Changing an antibody Fv against a Rap1a domain protein

The target is a Rap1a immunity protein domain-containing protein from a Sulfuricella species, possibly just one domain of it. The site is a patch of helices and neighbouring loops that mixes polar and hydrophobic side chains.

Target sequence: MDGKQLHILYRAFSAPAQGQSDAAREASAMYLGYVTGVVNATDALAQNKIYCLPPLGAGTSNEQLAHVVGAYITAHPAEQNEPAMLLIFKALKNVFPCR

Starting Fv: VH: EVQLVESGGGLVQPGGSLRLSCAASGFTIKVNKVHWVRQAPGKGLEWVASILLYEPKTSYADSVKGRFTISADTSKNTAYLQMNSLRAEDTAVYYCARDHSKGGSGGDNRNGIDYWGQGTLVTVSS VL: DIQMTQSPSSLSASVGDRVTITCRASQSISSYLAWYQQKPGKAPKLLIYSASSLQSGVPSRFSGSRSGTDFTLTISSLQPEDFATYYCQQYNSYPYTFGQGTKVEIK

Predicted structure:
């Protein structure tokens, strides 16, 4: 999956839910699932963290992280041919850098 | 848990300047939209400005555009409203407020305002 | 800019009455409408978001509905603590705009 594909899914995720087709609702769920999956996998496996999320109880949700990612992709159309996972890392590192 | 504490209100002469602060706790302003909303004495609510840091995007009401600047310091988890060229009609209680964090349908980040500070009074008078 | 026309500007009702407040948007705002309650000297409190979703901790006697650009806040059985001013607000597009408010007085 590249950034163009992820951006298409993000457009469904960020659109008003009222009047959405079944396909749009599925794309929305796929977007959130993909971003959440990448975040969970990197937290479980990364020896040197690429980004540093706030501790539990700091009031940050998966939906908010998914919006951070979507805003990055939207603002960087020249990078949309890159792997989606790399763009997720860049977006989250920009907002949540490690010390 | 979630708190917003405004400060920096006071009496100022027309044409003067004032900076309001909004100290946030229980959430991070890095990923939450913050608003300033004002209420003139005995009047209704008026949205003034918003900031969303990670886009980034700032937005202003026409009545304050060019005179007010919303900003934030993520290291202090604090939003600011710099108010310049103040006029009598800027006299109001200024609220700092946060977007509803529970997400709308499909993860839309337009969710209304769920937490408000106590407000800080700005009086613009000769 | 999207104008929010709220009516009535004030009303008086008895405890137990069904109260209805309406808000009309000057153009489509989808379901991006919130209702707030404000008591004298206090910050506003969110009651309803997304036109019809009840905020956590808000009594079930409050409800919201949408028909096109017409939005309604209903209090099914008015209580003494419901004396307040109520505002609708659109958050579909900037600038965000509020209705003028409805003052609810208990008879």
């Amino acid at each position: 999956m590249d950034g163009k594909q992820l951006h298409i899914l993000y457009r469904a995720f960020s659109a008003p839910a009222q009047g959405q087709s079944d396909a749009a609702r599925e794309a929305s769920a796929m977007y959130l699932g993909y971003v959440t999956g990448v975040v969970n996998a990197t937290d479980a496996l990364a020896q040197n963290k690429i980004y540093c999320l706030p501790p539990l109880g700091a009031g940050t949700s998966n939906e908010q992280l998914a919006h951070v990612v979507g805003a990055y992709i939207t603002a960087h159309p020249a990078e949309q041919n890159e792997p989606a996972m790399l763009l997720i890392f860049k977006a989250l590192k920009n907002v949540f850098p490690c010390r | 848990e979630v708190q917003l504490v405004e400060s920096g209100g006071g009496l100022v002469q027309p044409g003067g300047s004032l900076r309001l602060s909004c100290a946030a706790s229980g959430f991070t302003i890095k990923v939450n939209k913050v608003h300033w909303v004002r209420q003139a004495p005995g009047k209704g609510l008026e949205w003034v400005a918003s900031i969303l840091l990670y886009e980034p995007k700032t937005s202003y009401a026409d009545s304050v555009k060019g005179r007010f600047t919303i900003s934030a310091d993520t290291s202090k988890n604090t939003a600011y409203l710099q108010m310049n060229s103040l006029r009598a009609e800027d006299t109001a209680v200024y609220y700092c407020a946060r977007d509803h964090s529970k997400g709308g349908s499909g993860g839309d980040n337009r969710n209304g305002i769920d937490y408000w500070g106590q407000g800080t009074l700005v009086t613009v008078s000769s | 800019d999207i104008q929010m026309t709220q009516s009535p500007s004030s009303l008086s009702a008895s405890v137990g009455d069904r109260v209805t407040i309406t808000c009309r948007a000057s153009q489509s705002i989808s379901s991006y409408l919130a209702w707030y309650q404000q008591k004298p000297g206090k910050a506003p409190k969110l009651l309803i978001y997304s036109a019809s979703s009840l905020q956590s901790g808000v009594p079930s006697r409050f409800s919201g509905s949408r028909s096109g650009t017409d939005f309604t806040l209903t209090i099914s059985s008015l209580q003494p603590e419901d004396f307040a001013t109520y505002y609708c607000q659109q958050y579909n597009s900037y600038p965000y705009t509020f209705g003028q408010g409805t003052k609810v007085e208990i008879k």

All structures and outcomes here come from computed predictions of the interface, not from measurements. H: and L: mark the binder's heavy and light chains, and unprefixed residues belong to the target. Numbering runs sequentially along each chain rather than following an antibody scheme. Each trial is compared with the template, the best design so far.

1. How does predicted affinity respond to H:p.Tyr54Leu? It falls sharply. In the template, H:Tyr54 of CDR-H2 rests against the target's helical residues His67, Val68 and Ala71. The leucine variant has no reliable pose, so its contacts are unknown. Leucine is hydrophobic, but it may lack the reach and polar tip that suit tyrosine to this spot.

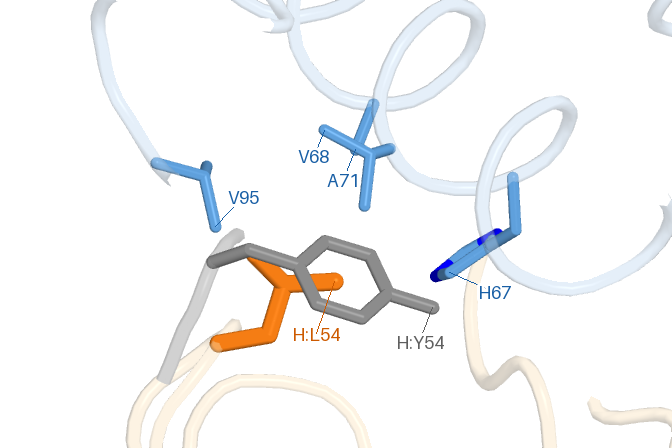
H:p.Tyr54Leu beside target His67, Val68, Ala71 and Val95, with the old side chain gray, the new one orange and the target's residues blue. In every panel, a dashed line is a polar contact in that particular model; the discussion ignores those that don't recur across predictions.

2. Can I order H:p.Arg110Lys without worrying about losing binding? No, binding is predicted to drop. H:Arg110 in CDR-H3 only grazes target Pro16, and the lysine version cannot be placed with confidence. The positive charge survives, so arginine's broad guanidinium group may matter, perhaps in shaping the loop.

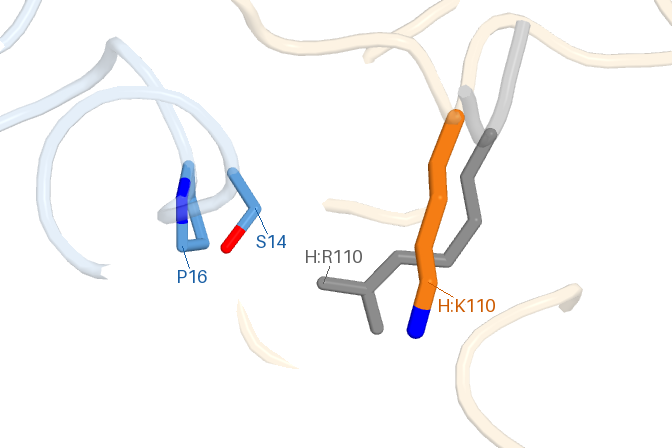
H:p.Arg110Lys near target Ser14 and Pro16.

3. What does H:p.Tyr54Phe do to predicted affinity for the target? It reduces it greatly. Phenylalanine retains the ring that lies against His67, Val68 and Ala71, yet no dependable pose emerges. Only the hydroxyl is gone, which suggests that it matters, although the template shows no hydrogen bond from it to the target.

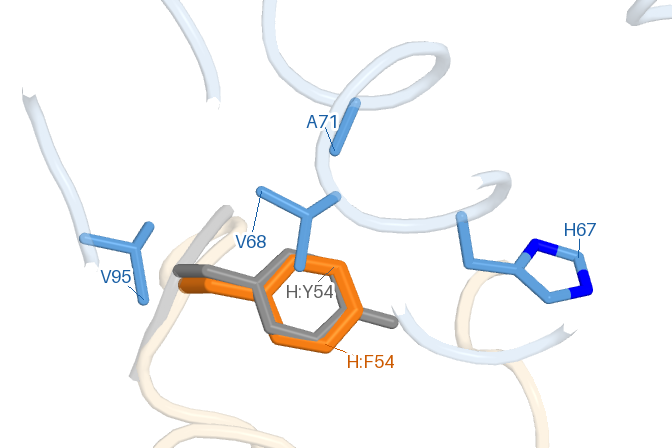
H:p.Tyr54Phe with target His67, Val68, Ala71 and Val95.

4. Does H:p.Asp108Asn improve predicted binding, or is it a liability? It is a serious liability. H:Asp108 in CDR-H3 lightly brushes the target's Phe13-to-Pro16 stretch and His67, while the variant's placement is uncertain. Asparagine is nearly the same size but neutral, so the loss may trace to the missing carboxylate.

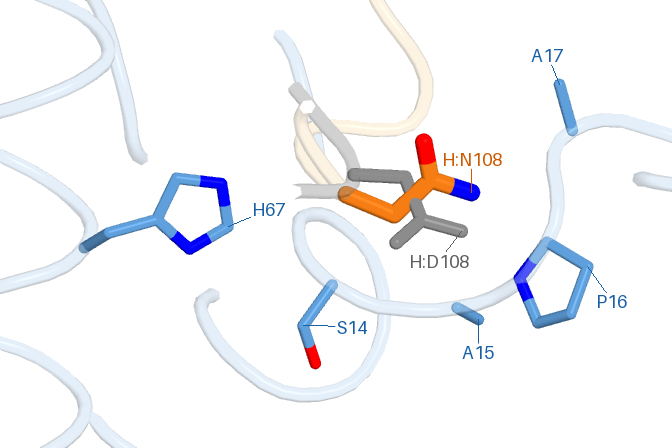
H:p.Asp108Asn among target Ser14, Ala15, Pro16, Ala17 and His67.

5. What change in predicted affinity results from H:p.Asp108Tyr? It falls steeply. A large aromatic ring replaces the short acid beside target Ser14, Ala15 and Pro16, and no trustworthy complex forms in the model. Crowding is possible, but the lost negative charge would account for both this result and the asparagine one.

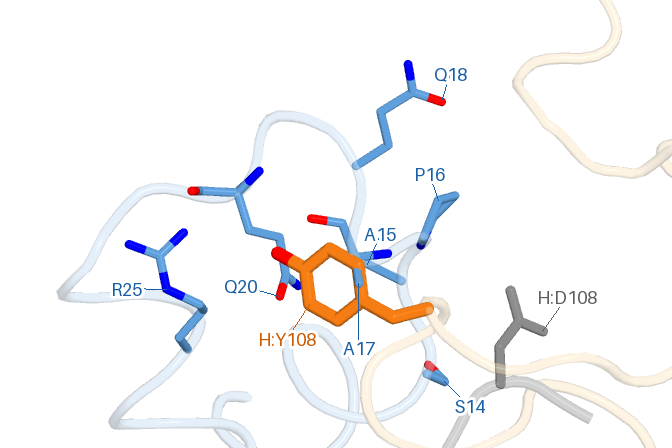
H:p.Asp108Tyr laid onto the template's pose, near target Ser14 to Gln18, Gln20 and Arg25.

6. Could I order H:p.Asp108Ser and expect to keep binding? No, the prediction is a large drop. Serine is small and polar and should fit where aspartate skims Phe13 to Pro16, yet the pose is again unresolved. With similar, larger and smaller replacements all faring badly, the carboxylate looks more important than size.

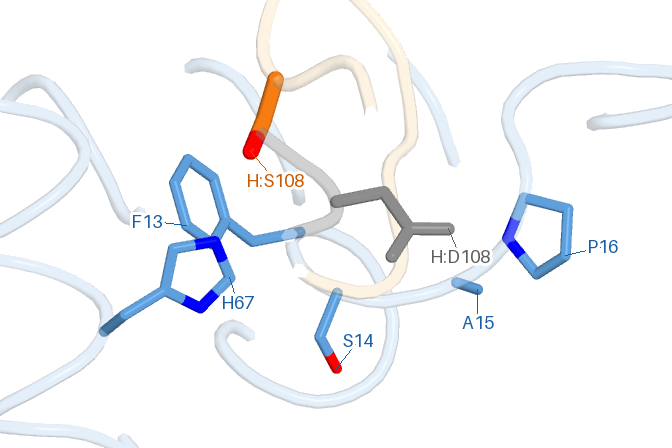
H:p.Asp108Ser laid onto the template's pose, with target Phe13 to Pro16 and His67.

7. What does H:p.Thr28Gln do to modelled affinity? It lowers it severely. H:Thr28 in CDR-H1 makes glancing contact with the target's loop residues Ala58 and Thr60, and the glutamine variant has no credible pose. Such light contacts do not explain the loss, though a long, flexible side chain may support the binder's loop less well than compact threonine.

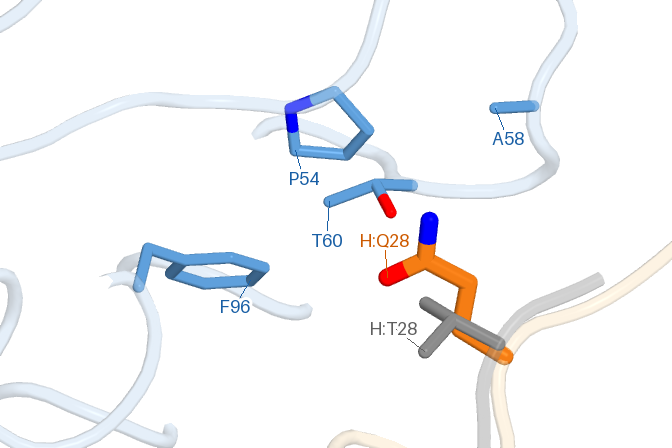
H:p.Thr28Gln near target Pro54, Ala58, Thr60 and Phe96.

8. Is H:p.Gly106Ile predicted to help binding or to hurt it? It hurts badly. H:Gly106 in CDR-H3 just reaches target Phe13 and Ser28, and with isoleucine the binder is not reliably positioned. Glycine allows tight turns and close approach, either of which a bulky side chain could prevent.

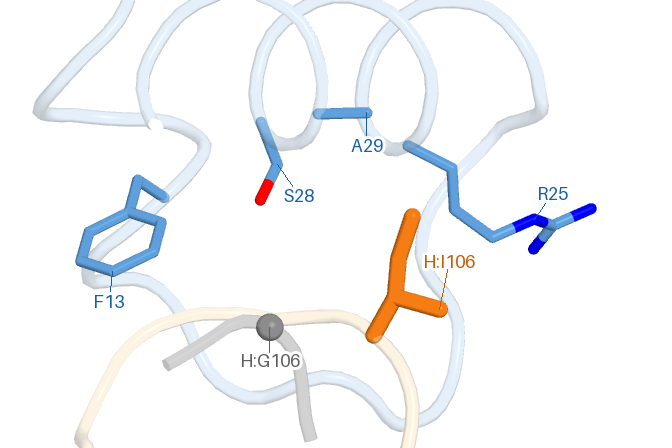
H:p.Gly106Ile beside target Phe13, Arg25, Ser28 and Ala29.

9. How does H:p.Tyr54Met change predicted affinity? It falls a long way. Flexible methionine could in principle mould itself to His67, Val68 and Ala71, but the model settles on no convincing arrangement. Taken with leucine and phenylalanine, this suggests that hydrophobic bulk alone cannot replace tyrosine's hydroxyl-bearing ring.

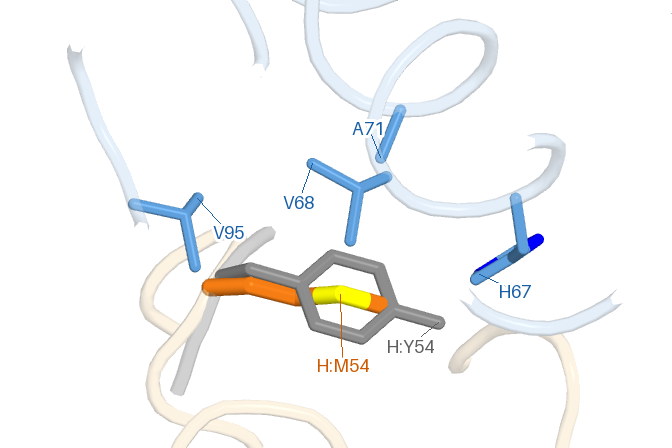
H:p.Tyr54Met facing target His67, Val68, Ala71 and Val95.

10. Can I order H:p.Phe27Thr without risking binding? No, binding is expected to weaken greatly. H:Phe27 has only a faint contact with target Ala58, and the threonine variant's pose is in doubt. An aromatic residue here commonly braces CDR-H1 against the antibody's core, so the change may unsettle the neighbouring H:Lys30, H:Val31 and H:Asn32, which all engage the target.

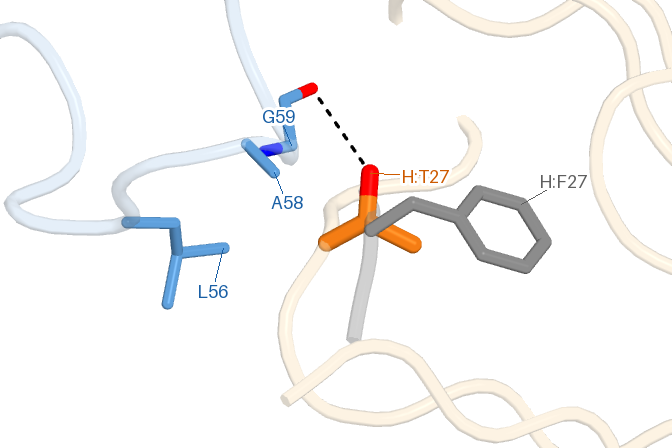
H:p.Phe27Thr near target Leu56, Ala58 and Gly59.

11. What do H:p.Phe27Tyr and H:p.Gly106Leu together do to predicted affinity? They reduce it sharply. The template's slight contacts, H:Phe27 with Ala58 and H:Gly106 with Phe13 and Ser28, give way to an undetermined pose. Leucine may be too bulky, as isoleucine seems to be, but the added hydroxyl at H:27 could also contribute, and neither change is tested alone.

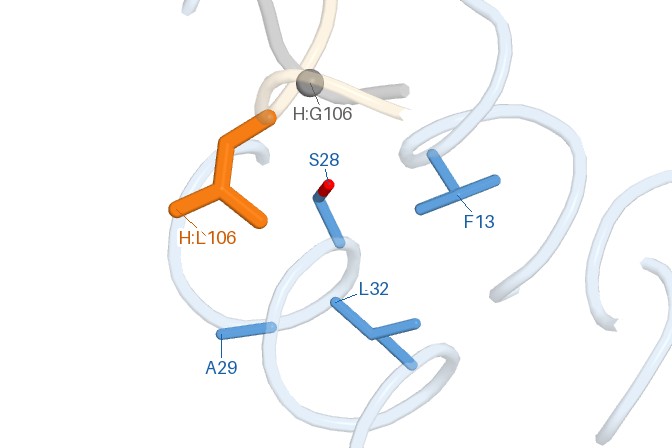
H:p.Gly106Leu with target Phe13, Ser28, Ala29 and Leu32.

12. Does H:p.Arg110Asp improve predicted binding, or is it a liability? It is a liability. Arginine's light touch on Pro16 is lost, and aspartate finds no lasting target contact. Elsewhere, H:Lys102 now packs against Glu63 and hydrogen-bonds through its backbone to His67, while H:Asp108 bonds to the backbone of Ala17. These gains do not bring a better result. As with lysine, losing the guanidinium group may alter how CDR-H3 sits.

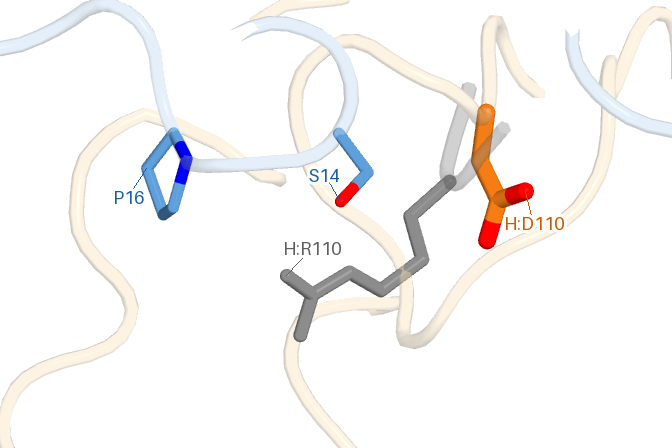
H:p.Arg110Asp near target Ser14 and Pro16.

13. What happens to predicted affinity with H:p.Gly103Pro? It rises. Glycine at this CDR-H3 position has no consistent target contact, whereas proline brushes Glu63, and the neighbouring H:Gly104 gains a backbone hydrogen bond to that same residue. Proline restricts the backbone, so it plausibly holds this glycine-rich loop in a shape that suits the target's helix. This design becomes the template.

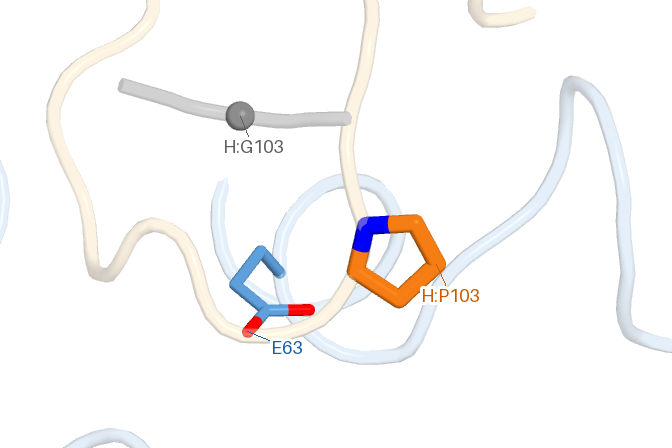
H:p.Gly103Pro beside target Glu63, with the old binder laid onto the new pose.

14. Can I order H:p.Phe27Gly and count on keeping binding? No, a large loss is predicted. In the current template H:Phe27 skims Ala58 and Gly59, and removing its side chain leaves no reliable pose. As with threonine, a loss of internal support for CDR-H1 seems a likelier cause than the loss of those marginal contacts.

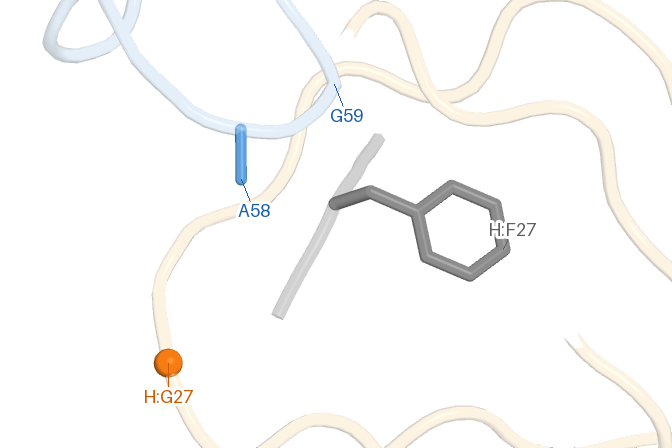
H:p.Phe27Gly laid onto the template's pose, near target Ala58 and Gly59.

15. What does L:p.Tyr32Trp do to computed affinity? It cuts it drastically. L:Tyr32 in CDR-L1 only just meets target Pro16, and the tryptophan variant cannot be placed dependably. Aromatic rings often pack well on proline, but the larger indole might crowd this edge of the interface. The contacts do not settle the cause.

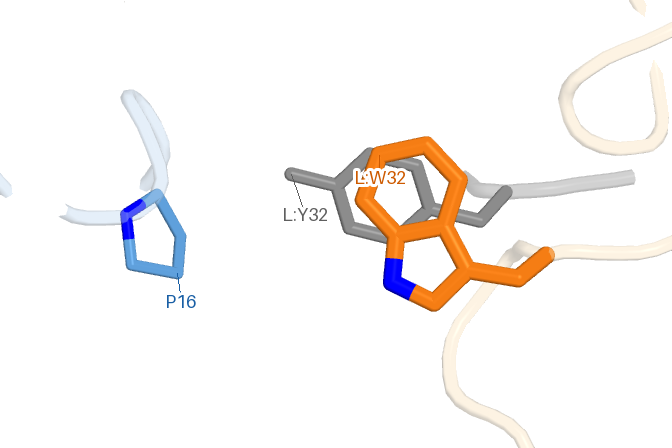
L:p.Tyr32Trp next to target Pro16.

16. Do H:p.Ser101Trp and H:p.Asn109Gln together improve predicted binding, or are they a liability? They improve it. In CDR-H3, H:Ser101 only grazes Gln64, whereas tryptophan packs against Ser61. H:Gln109 lies against His67, just as asparagine does, with a side chain one carbon longer. The ring may fill space that serine leaves open, but the two changes arrive together and neither can take the credit. Both enter the template.

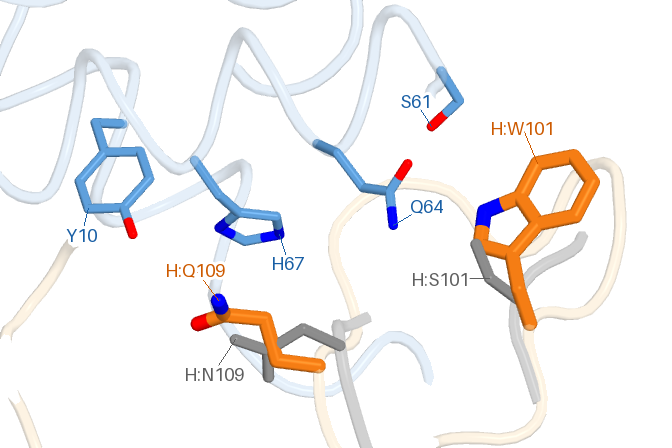
H:p.Ser101Trp and H:p.Asn109Gln with target Tyr10, Ser61, Gln64 and His67.

17. What change in predicted affinity follows from H:p.Gln109Asp with L:p.Tyr96Leu? It falls sharply. In the template H:Gln109 packs on His67, while L:Tyr96 in CDR-L3 has no regular target contact, and the variant's pose is uncertain. Aspartate puts another charge beside H:Asp108, and leucine removes a ring from a position that usually helps pair the two chains. Either could be responsible.

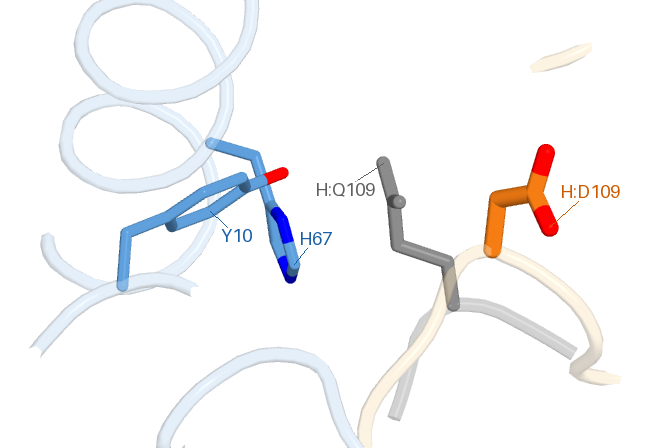
H:p.Gln109Asp laid onto the template's pose, near target Tyr10 and His67.

18. Can I order H:p.Trp101His without worrying about losing binding? As far as the prediction goes, yes: binding should improve. Tryptophan packs on Ser61, whereas histidine hydrogen-bonds to it and packs against Gln64. H:Pro103 also comes to rest on Ser61. A smaller, polar ring seems to match these polar residues better while still reaching further than the original serine. The change is carried forward.

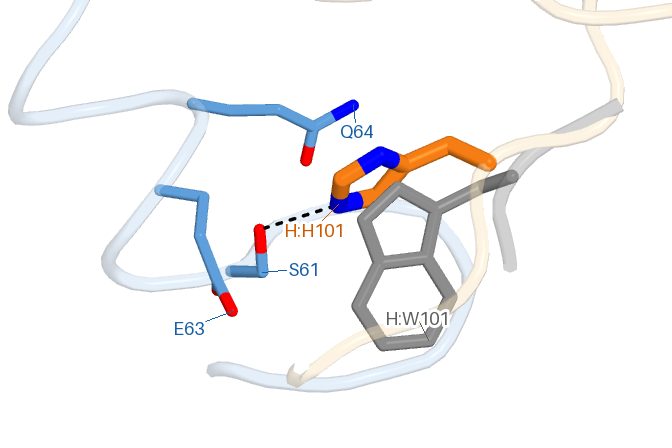
H:p.Trp101His with target Ser61, Glu63 and Gln64.

The best design overall comes from trial 18. It differs from the start by H:p.Ser101His, H:p.Gly103Pro and H:p.Asn109Gln, all in CDR-H3. Its predicted binding is far better than the starting design's, though the modelled interface is only moderately confident.

Final Fv: VH: EVQLVESGGGLVQPGGSLRLSCAASGFTIKVNKVHWVRQAPGKGLEWVASILLYEPKTSYADSVKGRFTISADTSKNTAYLQMNSLRAEDTAVYYCARDHHKPGSGGDQRNGIDYWGQGTLVTVSS VL: DIQMTQSPSSLSASVGDRVTITCRASQSISSYLAWYQQKPGKAPKLLIYSASSLQSGVPSRFSGSRSGTDFTLTISSLQPEDFATYYCQQYNSYPYTFGQGTKVEIK

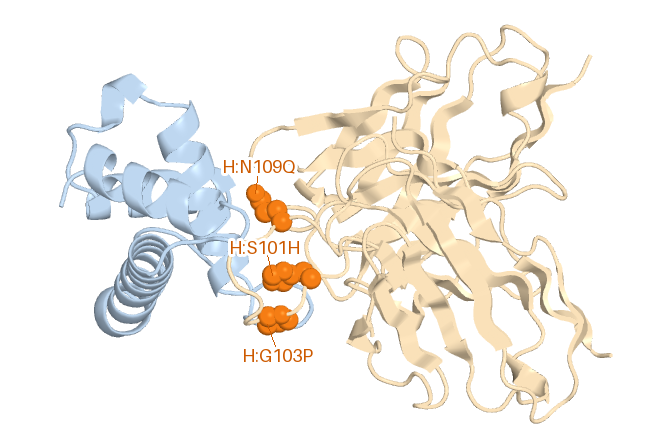
The whole final complex, with the target pale blue, the binder pale orange and the side chains that differ from the start as orange spheres.

The predictions favor a binder whose heavy chain covers the target's Ser61-to-Ala71 stretch and the nearby Val95 and Phe96. Tyrosine at H:54 is preferred against His67, Val68 and Ala71. In CDR-H1, H:Lys30 packs on Val95 and Phe96 and hydrogen-bonds to the Val95 backbone, H:Val31 lies against Gln64 and Phe96, and H:Asn32 bonds to Gln64 and the Gly59 backbone. The light chain adds a hydrogen bond to Gln18, made by L:Arg66 at the start and by L:Ser30 in the final model. These CDR-H1 and light-chain contact residues are never varied, so their alternatives are unknown.

In CDR-H3, the predictions favor a small polar ring at H:101 for Ser61 and Gln64, proline at H:103, and a neutral amide at H:109 against His67, although glutamine's advantage over asparagine is not isolated. The backbones of H:Gly104 and H:Gly107 supply hydrogen bonds to Glu63 and His67.

The predictions disfavor purely hydrophobic replacements for H:Tyr54, loss of the acid at H:108, bulk at H:106, small residues in place of H:Phe27, and the tested replacements for H:Thr28, H:Arg110 and L:Tyr32. Most of these residues hardly touch the target, so a faint contact is no sign that a position is free to change.